User: How does a nanobody grip a site that mixes exposed strand backbone, greasy side chains and charged groups? The target is preprotein translocase subunit SecB from Bacteroidota.

Target sequence: MEQTQVNIAVKKIKDIEFFINEEFELANPPIANIGFELTTNINLNDKSVEMLLTTTFVDPTNGNVLMKIKTSNVFLFLELANFHKPDRNEFDIPDNVLVTFLSLSISHSRALLAKNALGTKFADLYIPIVNPSEILKQLFSKQ

Starting nanobody: EVQLVESGGGLVQAGGSLRLSCVASGIGSRSLLDAWYRQPPGNERDWVATIGVFNPSYADSVKGRFTVSRDNAKNTLYLQMNSLEPEDTATYYCWDPGSDIWGQGTLVTVSS

This is the structural model for those sequences.
């Protein structure tokens, strides 16, 4: 590993969608299957990486979607151009940087979900603590 | 554009086994949430299984007989169906809840 300086910052955090299916009942204690969907948008001109993270809660007894939250998490990455592969128009961002961005995006989503769900029947349903390196590995398995 | 293609259906005698596959093609987002549904002839679609970040969940009618799994490197979702019963006869669908996209289905017929 080269000892290259990496300069990153948070540029934007926003919940862009929140859905709740109030017609459904929640078990006590609340239990759900959790799913993640990730879209990454890279803008070389702005030196930015956006992580659009959707978190979906599914009832483990009947498969119904209980809640969804989609968050936009935009990071500044000053060295972004150093990782551009122009022949494929792709970016080989180091895994440690991607893990940092994903970990922050999950944490932002957990906080925004708790805020949005306050006062609803699903207020006690939280995004659990996860291993962001393992989640990244599963999301970015390339063939 | 994401497309989902199921395969592996067919005719099997009661007590037999089948393994269904669902291959995702086209690239948009990366997802760790997948589901299997089935539609018996003349009936509505019924939930079969969900697999997300953690342990999968199953409908009571298939627990202990069916196993869902995912190979992320191959973009493939599997359903291993053991101890099949005539009541398992249905068209089986995979579903991508993130994009709300369904496959075209694969028919499973279980004879008595």

Expert: It has to replace the water around polar groups with hydrogen bonds while fitting against the nonpolar surface. All structures and binding effects here are computed predictions, with no laboratory measurement behind them. Nanobody numbering is sequential.

User: Would Ser31Thr with Leu33Trp bind less well than the starting design?

Expert: Yes, far less well by prediction, with no reliable pose. In CDR1, Ser31 rests against target Glu37, and Leu33 against target Gly35, Thr56 and Val58. Tryptophan may be too bulky there.

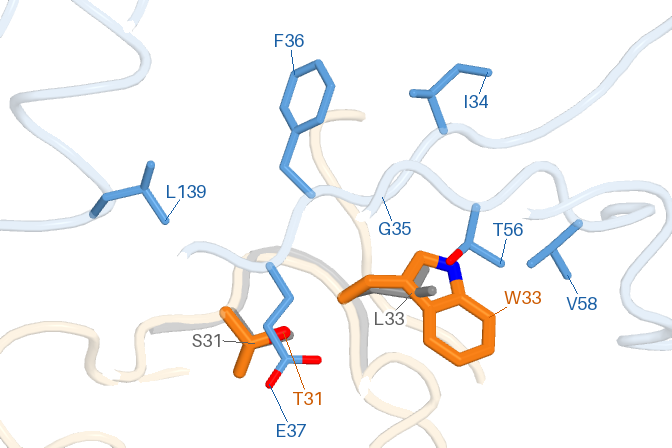
Leu33Trp and Ser31Thr near target Gly35, Glu37 and Val58, with old side chains gray, new ones orange and target residues blue. In every panel, a dashed line is a polar contact in that particular model; a bond that most other predictions lack is treated as absent in the text.

User: Is the Leu32Glu, Pro97Gly variant a weaker or stronger partner?

Expert: Much weaker, the model suggests, and its placement is uncertain. Leu32 packs against target Gln138 and Leu139, where a charge may be costly. Glycine could also loosen CDR3, where Pro97's backbone bonds to target Lys68.

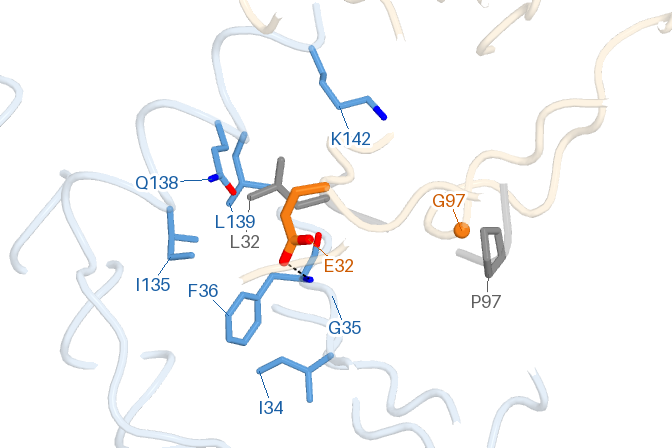
Leu32Glu and Pro97Gly, with target Phe36, Gln138 and Leu139.

User: Asn55Val, Ser57Leu and Tyr58Trp: good idea or bad idea?

Expert: Bad idea; predicted binding drops sharply, leaving no trustworthy pose. In CDR2, Asn55's backbone and Ser57 hydrogen-bond to target Asn33, a polar partner that greasy replacements may suit poorly. Tyr58 only grazes target Pro60.

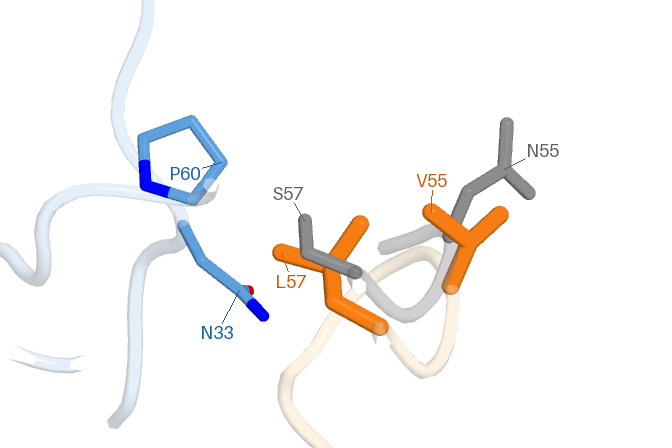
Ser57Leu and Asn55Val beside target Asn33 and Pro60.

User: Would Arg30Trp, Ser31Leu and Ser57Asn weaken binding?

Expert: Yes, greatly, as modelled. Trp30 keeps the backbone pairing with target Leu38 but loses arginine's hydrogen bond to the target's Leu139 backbone. Leu31 and Asn57 retain the old contacts, while binder Ser29 switches from target Glu37 to Thr39.

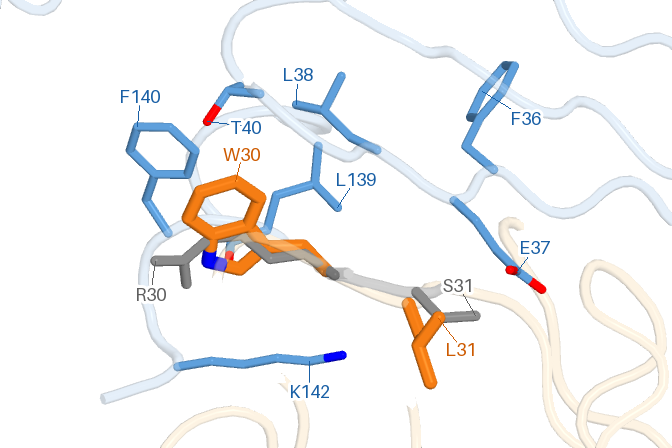
Arg30Trp and Ser31Leu near target Glu37, Leu38 and Leu139.

User: Weaker or stronger with Arg30Ile and Gly52Phe?

Expert: Far weaker, predictions say, with no dependable binding arrangement. Isoleucine cannot supply arginine's side-chain hydrogen bond, and phenylalanine may crowd CDR2, where Gly52 just brushes target Ile34.

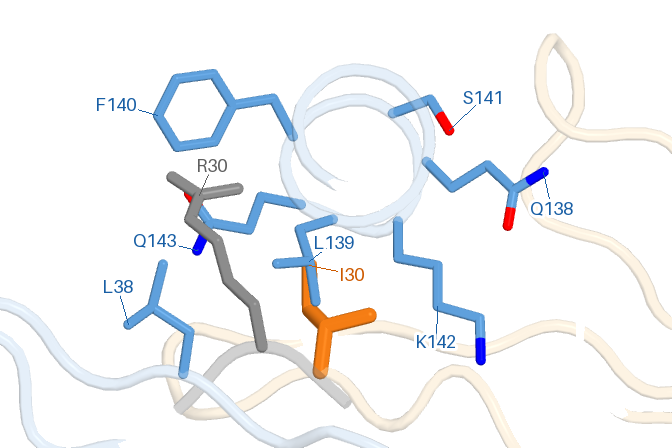
Arg30Ile near target Leu38, Leu139 and Lys142.

User: Are Gly28Asn, Ser29Thr and Pro56Thr a good idea?

Expert: Yes, predicted affinity rises, making this the current lead. Gly28 has no stable contact, whereas Asn28 pairs backbones with target Thr40 and hydrogen-bonds to target Asn41. Position 29 trades its bond to target Glu37 for one to Thr39, and binder Ser99 picks up Glu37. Thr56 remains peripheral. Longer pairing along the strand plausibly helps, though no mutation is isolated.

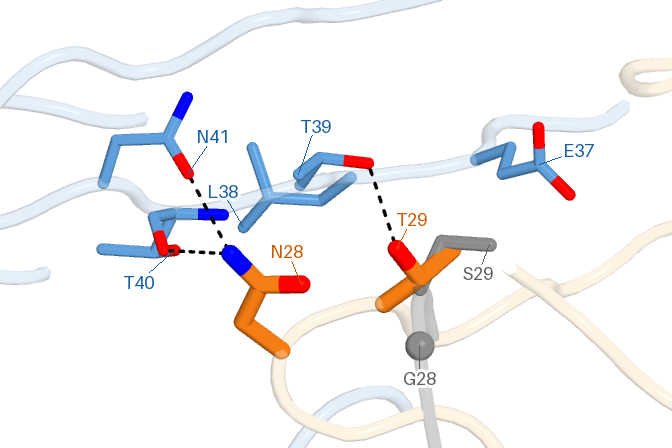
Ser29Thr and Gly28Asn along target Glu37, Thr39, Thr40 and Asn41.

User: Would Leu32Tyr, Gly52Tyr and Phe54Val bind less well than the current lead?

Expert: Yes, the computed loss is large. Tyr32 stays paired with target Phe36 but loses Leu139, and Val54 gives up phenylalanine's packing on target Pro128 and Val130. Tyr52 gains target Asn33 and Val58 just as binder Thr50 loses them, suggesting displacement.

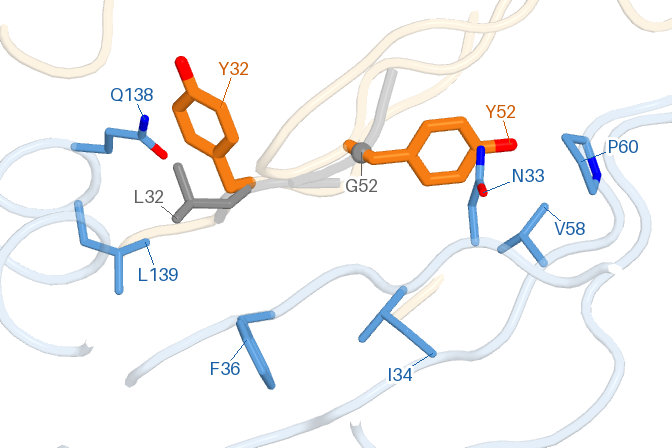
Leu32Tyr and Gly52Tyr among target Asn33, Phe36, Val58 and Leu139.

User: Does Arg30Val with Ser99Lys make a weaker or stronger partner?

Expert: Weaker, according to the prediction. Val30 preserves the contacts with target Leu38 and Leu139, and Lys99 turns serine's hydrogen bond to target Glu37 into a salt bridge. However, binder Asn28 loses its pairing with target Thr40, which may outweigh that attraction.

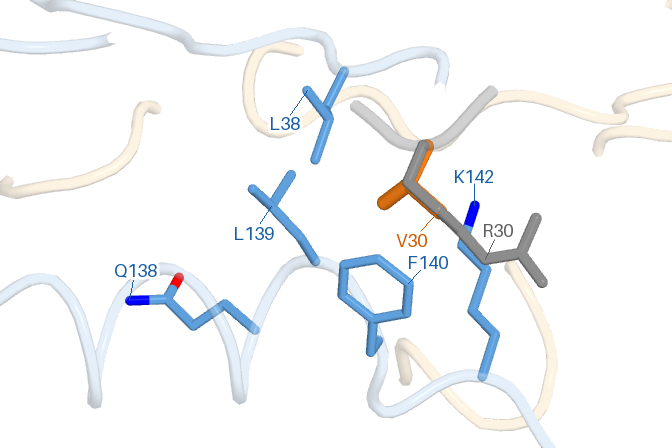
Arg30Val beside target Leu38 and Leu139.

User: Leu33Ser, Asn55Asp and Gly98Arg: good or bad for binding?

Expert: Bad; modelled affinity falls steeply. Arg98 adds packing and a salt bridge to target Glu37, and Asp55 still bonds to target Asn33. But Ser33 no longer reaches target Thr56 or Val58, probably leaving a gap, and binder Pro97 releases target Lys68.

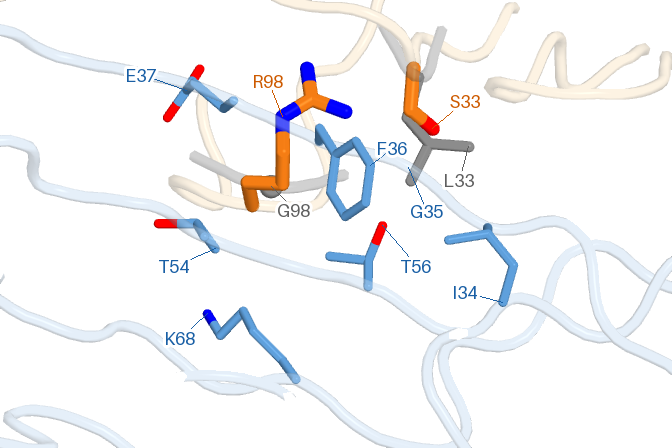
Gly98Arg and Leu33Ser near target Glu37, Thr56 and Lys68.

User: Would Asp34Tyr with Gly98Ser bind less well?

Expert: No, it is predicted to bind better and becomes the current lead. Ser98 keeps glycine's backbone bond to target Lys68, packs against target Glu37 and Thr54, and hydrogen-bonds to target Thr56. Neither residue at binder position 34 steadily touches the target, so contacts cannot explain any contribution from it.

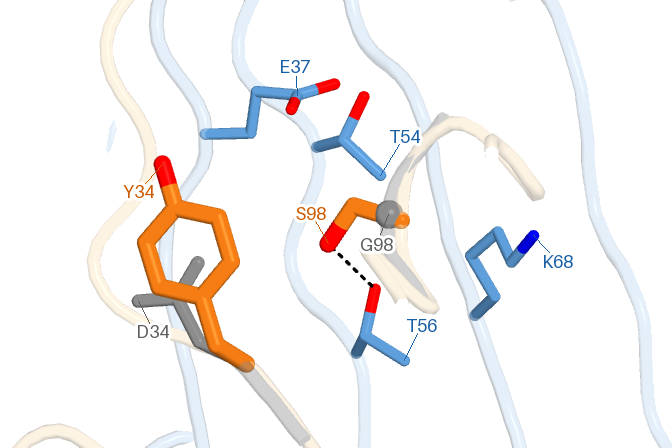
Gly98Ser and Asp34Tyr, with target Glu37, Thr54, Thr56 and Lys68.

User: Is the Ser31Glu, Leu32Arg, Phe54Ser variant weaker or stronger?

Expert: Much weaker, by prediction. Glu31 brings negative charge near target Glu37, and Ser54 abandons target Pro128 and Val130. Arg32 bonds to the target's Gln138 backbone, but binder positions 28, 30 and 32 all lose their strand pairing.

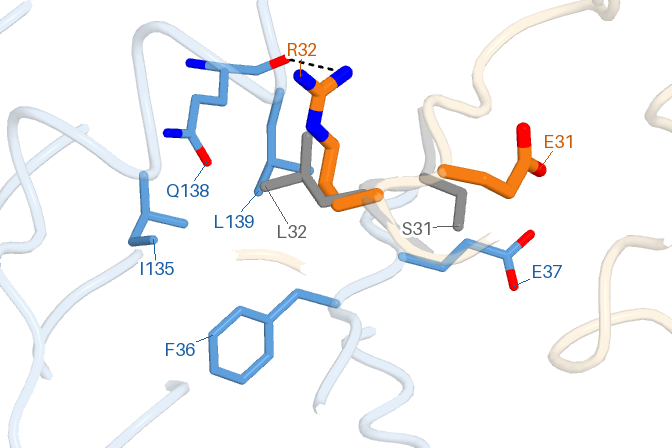
Leu32Arg and Ser31Glu near target Phe36, Glu37 and Gln138.

User: Good idea or bad idea, Gly52Ile with Ser99Arg?

Expert: Bad idea; expected binding drops a long way. Arg99 touches target Glu37 without serine's hydrogen bond. Ile52 presses on target Asn33 and Ile34, while the framework's Tyr37 and Trp47 lose target Gly63 and Pro60, respectively. Added bulk may shift the nanobody.

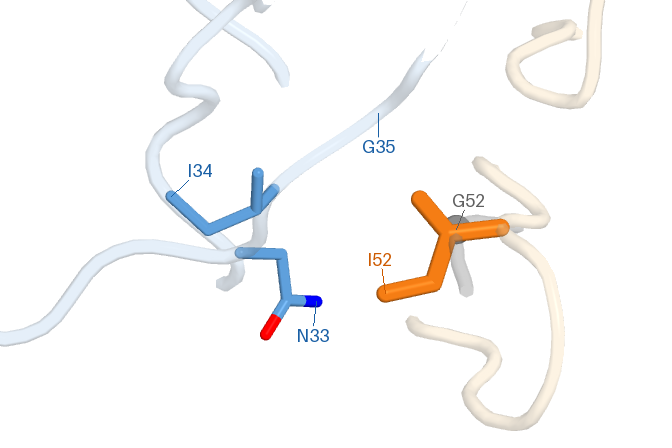
Gly52Ile against target Asn33, Ile34 and Gly35.

User: Would Asn28Arg, Ser57Val and Ser99Asn lower affinity?

Expert: Yes, in the model. Arg28 stays paired with target Thr40, and Asn99 still bonds to target Glu37. Val57 cannot make serine's hydrogen bond to target Asn33, a plausible cost, and binder Thr50 and Trp47 lose packing nearby.

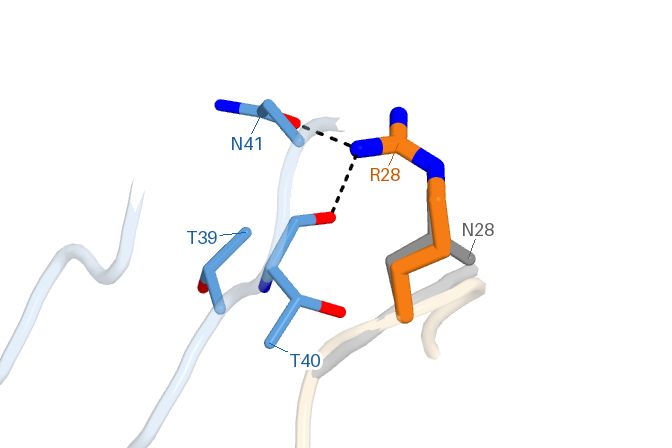
Asn28Arg beside target Thr39, Thr40 and Asn41.

User: Weaker or stronger with Asn55Asp and Ser98Gly?

Expert: Apparently neither; predicted binding is about level, so the current lead stays. Asp55 maintains the bond to target Asn33. Gly98 keeps target Lys68 but loses serine's other contacts, which cautions against crediting Ser98 alone for the earlier gain.

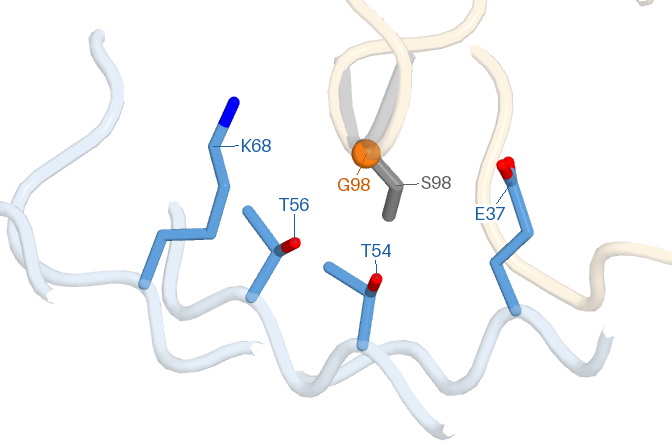
Ser98Gly near target Glu37, Thr54, Thr56 and Lys68.

User: Ser31Asn and Asp96Ser: good idea or bad?

Expert: Neither, really; computed binding holds steady and the current lead is unchanged. Asn31 rests on target Glu37 as serine does. Ser96 removes a negative charge near that glutamate, without evident net benefit.

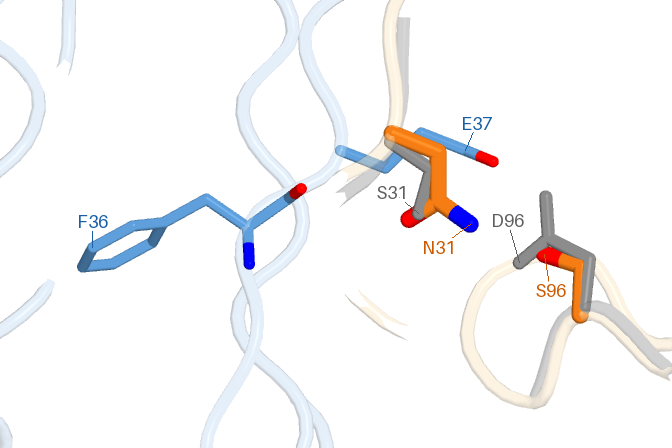
Ser31Asn and Asp96Ser near target Phe36 and Glu37.

User: Which design comes out best?

Expert: The one carrying Gly28Asn, Ser29Thr, Asp34Tyr, Pro56Thr and Gly98Ser. It is predicted to bind far better than the start, with a confidently modelled interface.

Final nanobody: EVQLVESGGGLVQAGGSLRLSCVASGINTRSLLYAWYRQPPGNERDWVATIGVFNTSYADSVKGRFTVSRDNAKNTLYLQMNSLEPEDTATYYCWDPSSDIWGQGTLVTVSS

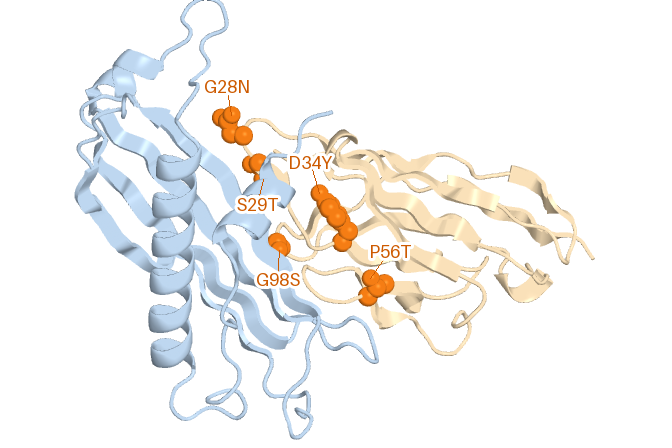
The final complex, with the target pale blue, the binder pale orange and side chains that differ from the start as orange spheres.

User: What does this target want from a binder?

Expert: The predictions favor backbone pairing along its exposed strand: binder Asn28, Arg30, Leu32 and Val53 with target Thr40, Leu38, Phe36 and Ile34, respectively. Around that, they favor fitted nonpolar side chains: binder Leu32 on target Leu139, Leu33 on Val58, Phe54 on Pro128 and Val130, and Trp47 on the Pro60 loop. Small polar groups suit the rest, with binder Thr29 bonding to target Thr39, Asn55 and Ser57 to Asn33, and Ser99 to Glu37, while the CDR3 backbone holds target Lys68.

They disfavor bulk at binder position 52, replacing Arg30 or either CDR1 leucine, shrinking Phe54, and greasy residues at 57. Variants adding positive charge near target Glu37 also fare worse, even with a salt bridge. Because the mutations come in groups, each preference remains an inference.